# Substitutions in a nanobody designed against bacterial RaiA

Target, the ribosome-associated translation inhibitor RaiA: MRTQITAVHFNATDTLKDFAETEVQRLLKFADDILHCEIEFTFNKQDKKTNIHISVDGTVLNASAISDDFRKSTVLAVDKLEVQVKKYKEKTHAKH

Starting nanobody (VHH, 118 residues): EVQLVESGGGVVQPGGSLRLSCAASGFTFRYYAMAWYRQAAGIERELIASIFSSGKTTYVDSVKGRFTISRDNSENTMYLQMNSLRAEDTGLYYCARISFPTDEADYWGQGTLVTVSS

The two are predicted to dock like this:
């Protein structure tokens, strides 16, 4: 899985990038065919938003979350995306 | 409150091995990068190894190939396996938490003493 990180109007530190890359790897438990993952960090005052897009079998799935800490927002966004990946894979299996 | 408690120090002969542990509490351990520092008598603390929340590691040249840093996020514990110990490795070994977002050490343990002597 190839991961790209963008931080809008700030520089993400090495520890934030490392944390985010590791969190999105949780999704591989449910979809080993994820080719591309894009992570975007934005903020408005104390609101820290993490937005995540993944490419699965030609489909794009996305989720986002806001909290006071980008690490927490990333965990929450990945949790939402995990639900979507499971639902997508269940539909695929149901057609066999 | 943040607490870091080192253990596993002792006296060992050159060429010997020791395994240090750092028990962490008072924060969400898996969110933080962690590091080992050491301090020889009369010298400032020096970074020797670090480990990201992912388990990705870095080492200074003097310990590469001899020391292995690791972590167990389920036990809130970091480790340092020290092999092929030398007299120059003698010192007080500190566990440190790496601050977010500055990426600098912000909390320290009390240290555990390692003595390498023949």
């Amino acid at each position: 899985m190839r991961t790209q990180i963008t931080a809008v109007h700030f520089n993400a530190t090495d520890t934030l990038k490392d944390f985010a890359e590791t969190e999105v790897q949780r999704l591989l438990k449910f979809a080993d065919d994820i080719l591309h993952c894009e992570i975007e960090f934005t903020f408005n005052k104390q609101d820290k938003k993490t937005n995540i897009h993944i490419s699965v079998d030609g489909t794009v799935l996305n989720a986002s979350a806001i909290s006071d800490d980008f690490r927490k927002s990333t965990v929450l966004a990945v949790d939402k995306l995990e639900v979507q990946v499971k639902k997508y894979k269940e539909k695929t299996h149901a057609k066999h | 409150e943040v607490q870091l408690v080192e253990s596993g120090g002792g006296v060992v002969q050159p060429g010997g091995s020791l395994r240090l542990s750092c028990a962490a509490s008072g924060f969400t351990f898996r969110y933080y990068a962690m590091a080992w520092y050491r301090q020889a008598a009369g010298i400032e603390r020096e970074l020797i190894a670090s480990i990201f929340s992912s388990g990705k590691t870095t080492y200074v040249d003097s310990v590469k190939g001899r020391f292995t840093i690791s972590r167990d996020n389920s036990e809130n514990t970091m480790y340092l396996q020290m092999n092929s110990l030398r007299a120059e490795d003698t010192g007080l070994y500190y566990c440190a938490r790496i601050s977010f977002p500055t990426d600098e050490a912000d909390y320290w343990g009390q240290g555990t003493l390692v003595t390498v002597s023949s």

The site comprised RaiA's loop residue Thr13, the helical stretch from Asp14 to Glu23, and Arg71 and Val75 on another helix. The nanobody's CDR1 lay against Phe19, Arg71 and Val75, its CDR2 gathered around Asp18, and its CDR3 covered Thr13 to Leu16. Numbering is sequential along each chain and follows no antibody scheme. All structures and binding effects were computed and would need to be confirmed by experiment.

## 1. Tyr31Trp + Ala33Gln + Phe52Leu

Benchmarked against the starting design, Tyr31Trp + Ala33Gln + Phe52Leu ranked far lower for predicted binding. Tyr31 had packed against RaiA's Phe19, Arg71 and Val75, Ala33 had grazed Thr15, and Phe52 had rested on Asp14 and Asp18. The mutant could not be placed reliably, and the effects of enlarging two side chains and removing an aromatic ring could not be separated. The starting sequence remained the working design.

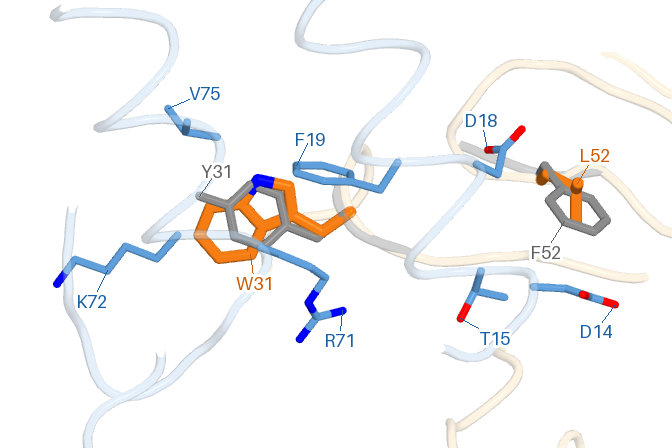
Tyr31Trp and Phe52Leu overlaid on the earlier pose, with old side chains gray, new ones orange, and target residues, including Asp18, Phe19 and Arg71, blue. Dashes in these pictures mark polar contacts in a single prediction; the description keeps to bonds found in a majority of the models.

## 2. Phe52Arg

The Phe52Arg mutant was predicted to bind RaiA far worse. Arginine might seem a natural partner for the target's Asp14 and Asp18, but no dependable complex emerged. The phenyl ring had packed against both, and its flat surface may have mattered more than a complementary charge.

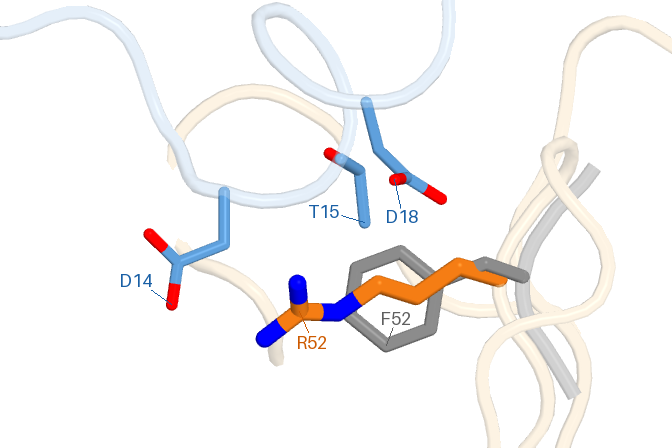
Phe52Arg beside target Asp14, Thr15 and Asp18.

## 3. Arg30Glu

When Arg30Glu was evaluated, the result was a far looser predicted binder than the working design. Arg30 had formed a salt bridge with the target's Glu23. Reversing the charge probably turned attraction into repulsion, although the mutant's position was too uncertain to show this.

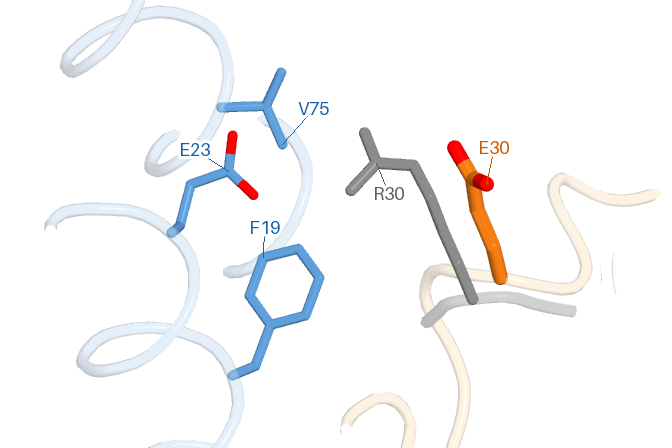
Arg30Glu with target Phe19, Glu23 and Val75.

## 4. Ser54Thr

Against the working design, Ser54Thr ranked far lower for computed binding. Ser54 had hydrogen-bonded to the target's Asp18 through backbone and side chain while resting against Thr22. Threonine kept the hydroxyl, so its extra methyl group may have crowded this arrangement, but there was no trustworthy structure to check.

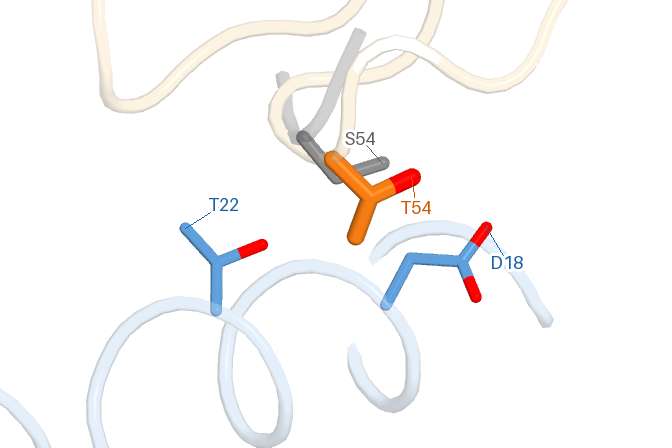
Ser54Thr with target Asp18 and Thr22.

## 5. Tyr31Asp + Tyr32Gln + Phe52His

The Tyr31Asp + Tyr32Gln + Phe52His mutant was expected to bind far worse. Both tyrosines had leaned on the target's Arg71, Tyr31 had also covered Phe19 and Val75, and Phe52 had met Asp14 and Asp18. Smaller, more polar residues plausibly gave up much of this packing, though no clear binding mode emerged and no single substitution could be blamed.

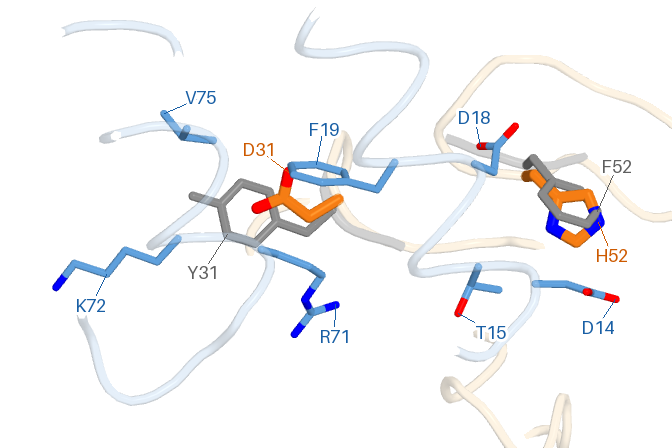
Tyr31Asp and Phe52His overlaid on the earlier pose, near target Asp14, Asp18, Phe19 and Arg71.

## 6. Ala33Ser

Ala33Ser yielded a far looser modelled binder than the working design. Ala33 had only brushed the target's Thr15, and the mutant had no reliable placement. Such a slight contact did not explain so large a loss.

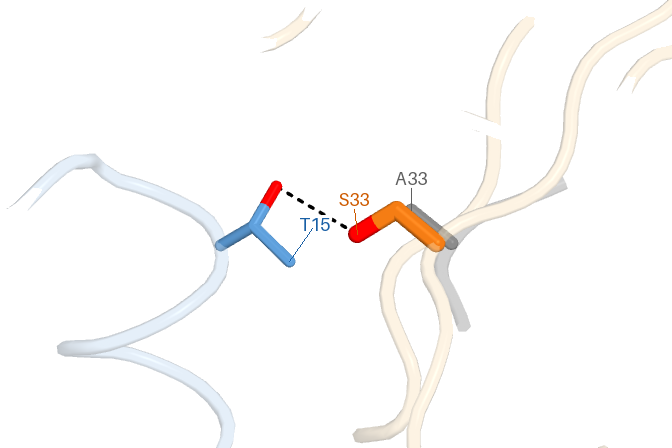
Ala33Ser beside target Thr15.

## 7. Asp103Ser

Compared with the working design, Asp103Ser ranked far lower for predicted binding. Asp103 had packed against RaiA's Thr13 and Thr15 and hydrogen-bonded to the Thr15 side chain and the backbone of Asp14 and Thr15. Carboxylates suit the exposed amides at the start of a helix, and the shorter, neutral serine probably could not fill that role. Its own contacts remained unresolved.

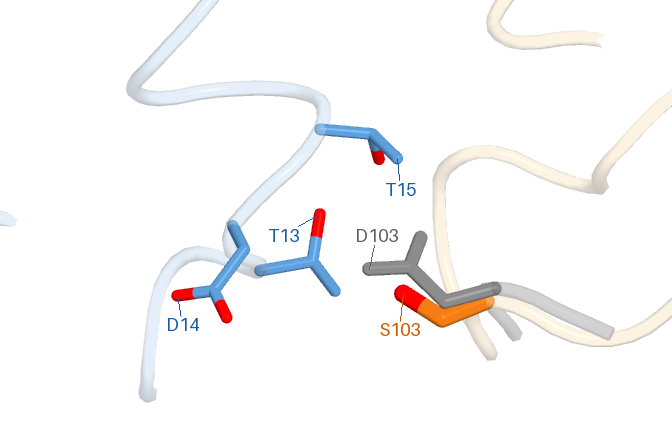
Asp103Ser with target Thr13, Asp14 and Thr15.

## 8. Tyr31Phe + Phe52Gly + Asp103Thr

The Tyr31Phe + Phe52Gly + Asp103Thr mutant was computed to bind far worse. Position 31 kept a ring, but glycine removed the side chain lying on the target's Asp14 and Asp18, and threonine removed the carboxylate at the helix start. With all three loops altered and no credible complex, the cost of each change stayed unknown.

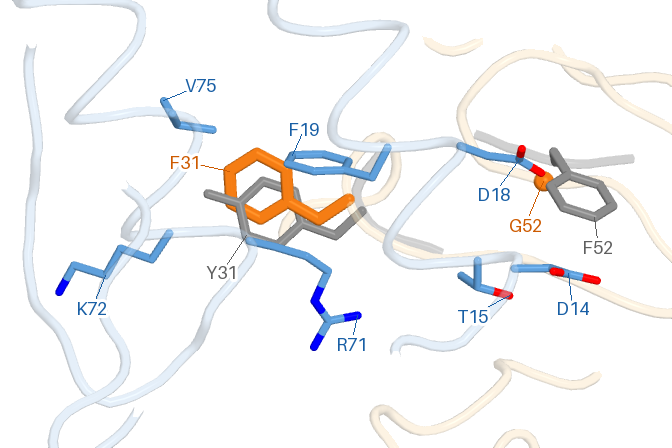
Tyr31Phe and Phe52Gly near target Asp14, Asp18, Phe19, Arg71 and Val75.

## 9. Lys56Phe

With Lys56Phe, the nanobody became a far looser predicted binder than the working design. Lys56 had made only glancing contact with the target's Asp18. Losing a positive charge near this acidic patch may have contributed, but the mutant could not be positioned with confidence and the contacts left the cause open.

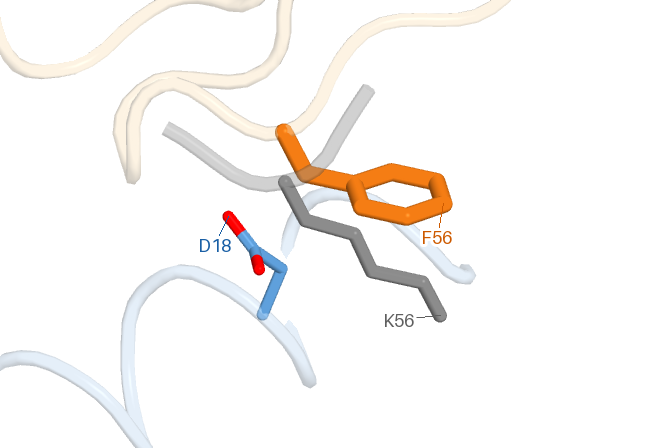
Lys56Phe beside target Asp18.

## 10. Arg30Ile + Phe52Gln + Ser53Lys

Benchmarked against the working design, Arg30Ile + Phe52Gln + Ser53Lys ranked far lower for modelled binding. The original residues had supplied, respectively, the salt bridge to RaiA's Glu23, packing against Asp14 and Asp18, and a hydrogen bond to Asp18. Disturbing any of these could have mattered, and no dependable structure distinguished among them.

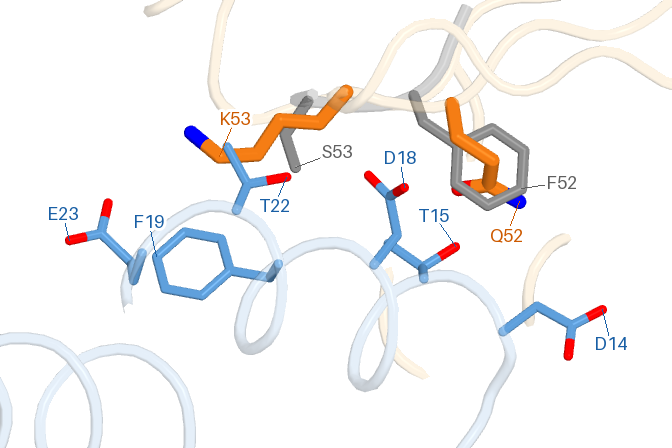
Ser53Lys and Phe52Gln near target Asp14, Asp18, Phe19 and Thr22.

## 11. Tyr31Ile

The Tyr31Ile mutant was predicted to bind far worse. Tyr31 had spanned the target's Phe19, Arg71 and Val75, with a backbone hydrogen bond to Arg71. Isoleucine gave no convincing complex, suggesting that hydrophobicity alone could not replace the reach and flat face of tyrosine. The working design was still the starting sequence.

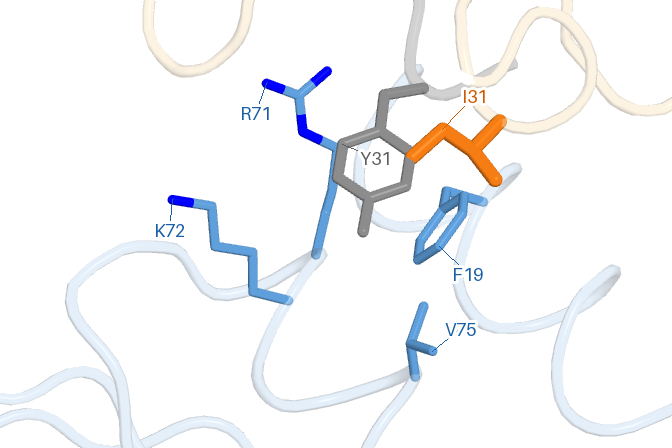
Tyr31Ile with target Phe19, Arg71, Lys72 and Val75.

## 12. Phe52Tyr + Ser53Val + Phe100Val

Evaluation of Phe52Tyr + Ser53Val + Phe100Val gave a tighter predicted binder than the working design. Tyr52 preserved the packing against RaiA's Asp14 and Asp18 and extended it to Thr15. Val53 lacked the serine hydroxyl but bonded to Asp18 through the backbone and settled against Phe19 and Thr22. Val100 retained the contacts with Leu16 and Arg71 and added a backbone hydrogen bond to Thr13.

The binder's Asp103 also came close to the like-charged Asp14 of the target, a cost that the new contacts apparently outweighed. No substitution could be credited alone, and all three were carried forward.

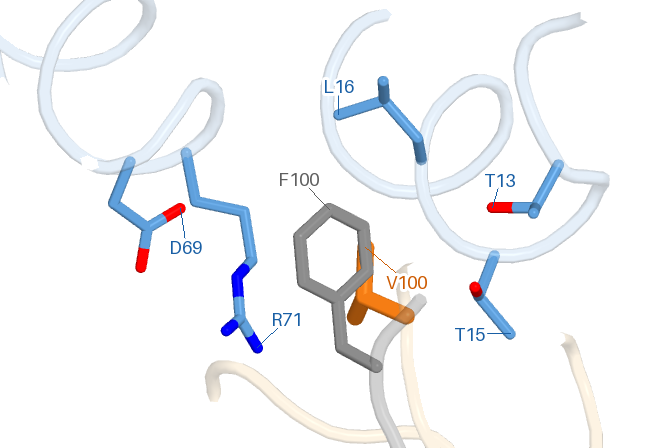
Phe100Val with target Thr13, Thr15, Leu16, Asp69 and Arg71.

## 13. Tyr32Trp + Tyr52Arg + Lys56Asp

Against the new working design, Tyr32Trp + Tyr52Arg + Lys56Asp ranked far lower for predicted binding. Tyr32 had packed against and hydrogen-bonded to the target's Arg71, Tyr52 had covered Asp14, Thr15 and Asp18, and Lys56 had skimmed Asp18. The mutant's placement was unreliable. The loss was consistent with the earlier arginine at position 52, though the other substitutions may have contributed.

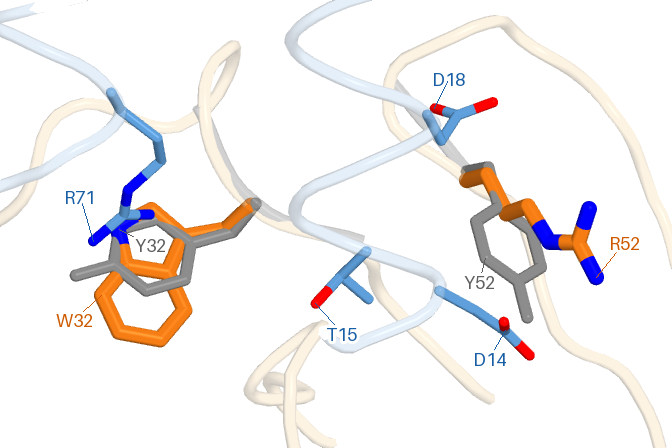
Tyr32Trp and Tyr52Arg overlaid on the earlier pose, with target Asp14, Thr15, Asp18 and Arg71.

## 14. Val100Ile

The Val100Ile mutant was expected to bind far worse. Ile100 still touched the target's Leu16 and now met Thr15 and Phe19, but it lost valine's packing against Arg71 and the backbone hydrogen bond to Thr13. One extra carbon apparently changed how the loop sat, and a new hydrogen bond from the binder's Asp103 to Thr13 did not compensate. Since the larger phenylalanine had reached Arg71, shape seemed a likelier cause than size alone.

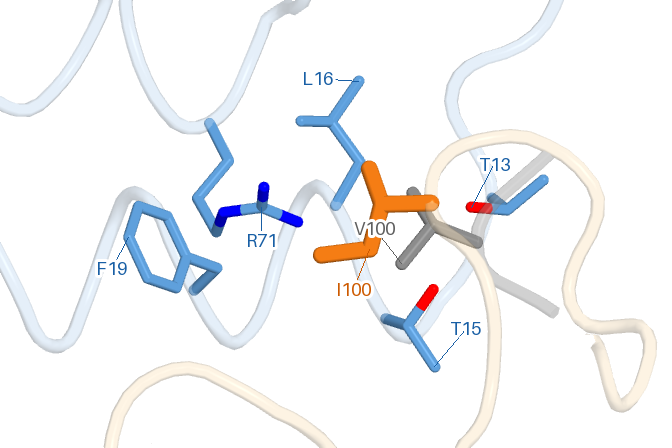
Val100Ile with target Thr13, Thr15, Leu16, Phe19 and Arg71.

## 15. Thr102Gln

Thr102Gln produced a looser predicted binder than the working design. Thr102 had lightly touched RaiA's Thr13, whereas glutamine found no lasting partner. Thr13 lost its backbone hydrogen bond with the binder's Val100 and gained bonds with Pro101 and Asp103, while Asp103 no longer lay close to the target's Asp14. These mixed changes did not clearly explain the decline, although the Val100 bond had also vanished in the preceding mutant.

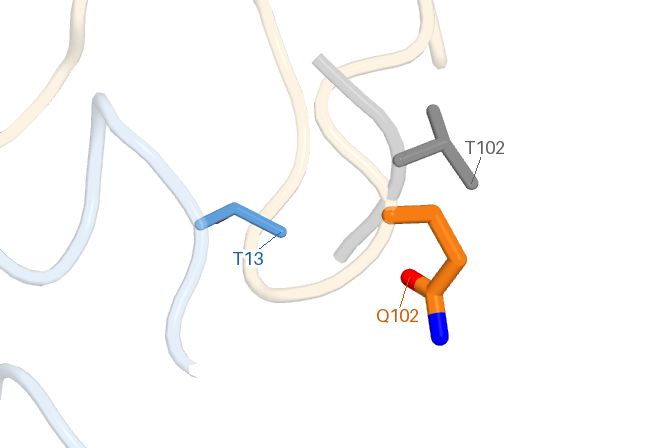
Thr102Gln beside target Thr13.

## 16. Pro101Met

Compared with the working design, Pro101Met ranked higher for computed binding. Proline had scarcely reached the target's Thr13, while methionine packed against Lys48 and Phe70. Its long, flexible, nonpolar side chain suits both an aromatic ring and the aliphatic stem of lysine, so the gain probably came from widening the interface. The substitution joined the working design.

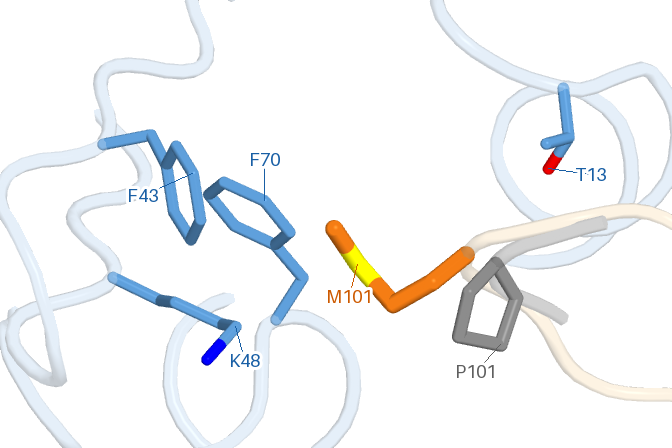
Pro101Met with target Thr13, Phe43, Lys48 and Phe70.

## 17. Ser99Asp

The Ser99Asp mutant was predicted to bind better. Ser99 had made a backbone hydrogen bond to the target's Thr15, whereas Asp99 made no persistent contact with RaiA, so its contacts did not explain the gain. An indirect effect on the shape of CDR3 was possible. The substitution was retained.

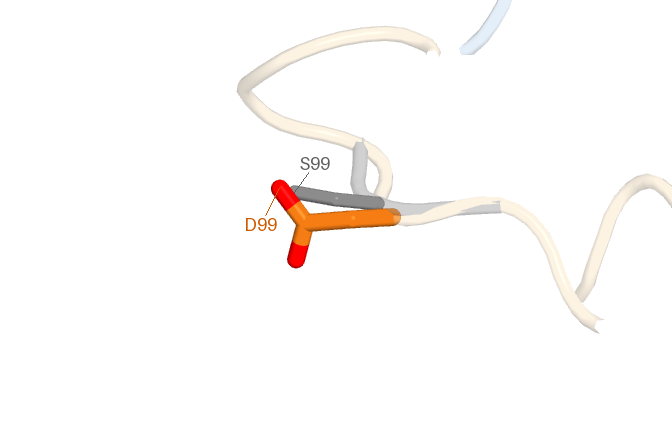
Ser99Asp, with no target residue near enough to be drawn.

## The resulting design

Best-ranked sequence: EVQLVESGGGVVQPGGSLRLSCAASGFTFRYYAMAWYRQAAGIERELIASIYVSGKTTYVDSVKGRFTISRDNSENTMYLQMNSLRAEDTGLYYCARIDVMTDEADYWGQGTLVTVSS

This design carried Phe52Tyr + Ser53Val + Ser99Asp + Phe100Val + Pro101Met and ranked far above the start for predicted binding. Its interface was modelled with moderate confidence. Met101 still lay against RaiA's Phe70, but neither its contact with Lys48 nor the salt bridge from the binder's Arg30 to Glu23 appeared among the final contacts.

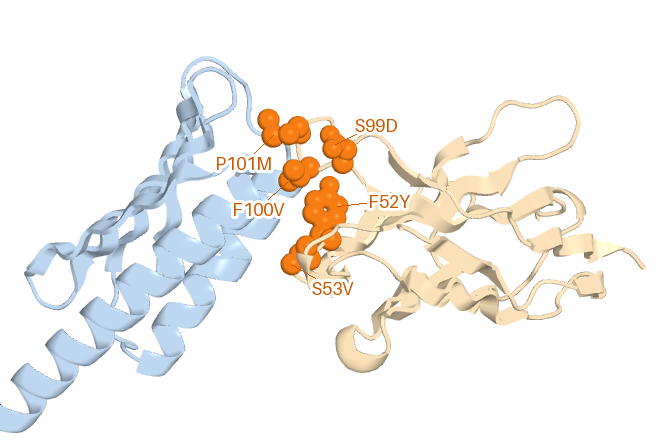
The final complex, with RaiA pale blue, the nanobody pale orange, and side chains that differ from the start as orange spheres.

## What RaiA wants from a binder

The predictions favored aromatic side chains along the target's helices: Tyr31 over Phe19 and Val75, Tyr32 against Arg71, and Tyr52 over Asp14 and Asp18. They also favored short polar residues at particular anchor points, with Ser54 bonding to RaiA's Asp18 and Asp103 to the helix start at Asp14 and Thr15.

Nonpolar residues completed the preferred interface. Val53 met the target's Phe19 and Thr22, and Val100 met Leu16 and Arg71, each with a backbone hydrogen bond as well, although both were introduced together with Tyr52. Methionine at 101, reaching RaiA's Phe70, and aspartate at 99, with no steady partner, each improved predicted binding as a single substitution.

The predictions disfavored even slight enlargement of the binder's Ala33, Ser54 or Val100, as well as isoleucine at 31, glutamine at 102 and serine at 103. They also penalized trading the positive residues at 30 and 56 for glutamate and phenylalanine, respectively. Yet arginine at 52 fared poorly despite the neighbouring aspartates, suggesting that this acidic surface rewards close fit and well-placed hydrogen bonds more than opposite charge alone.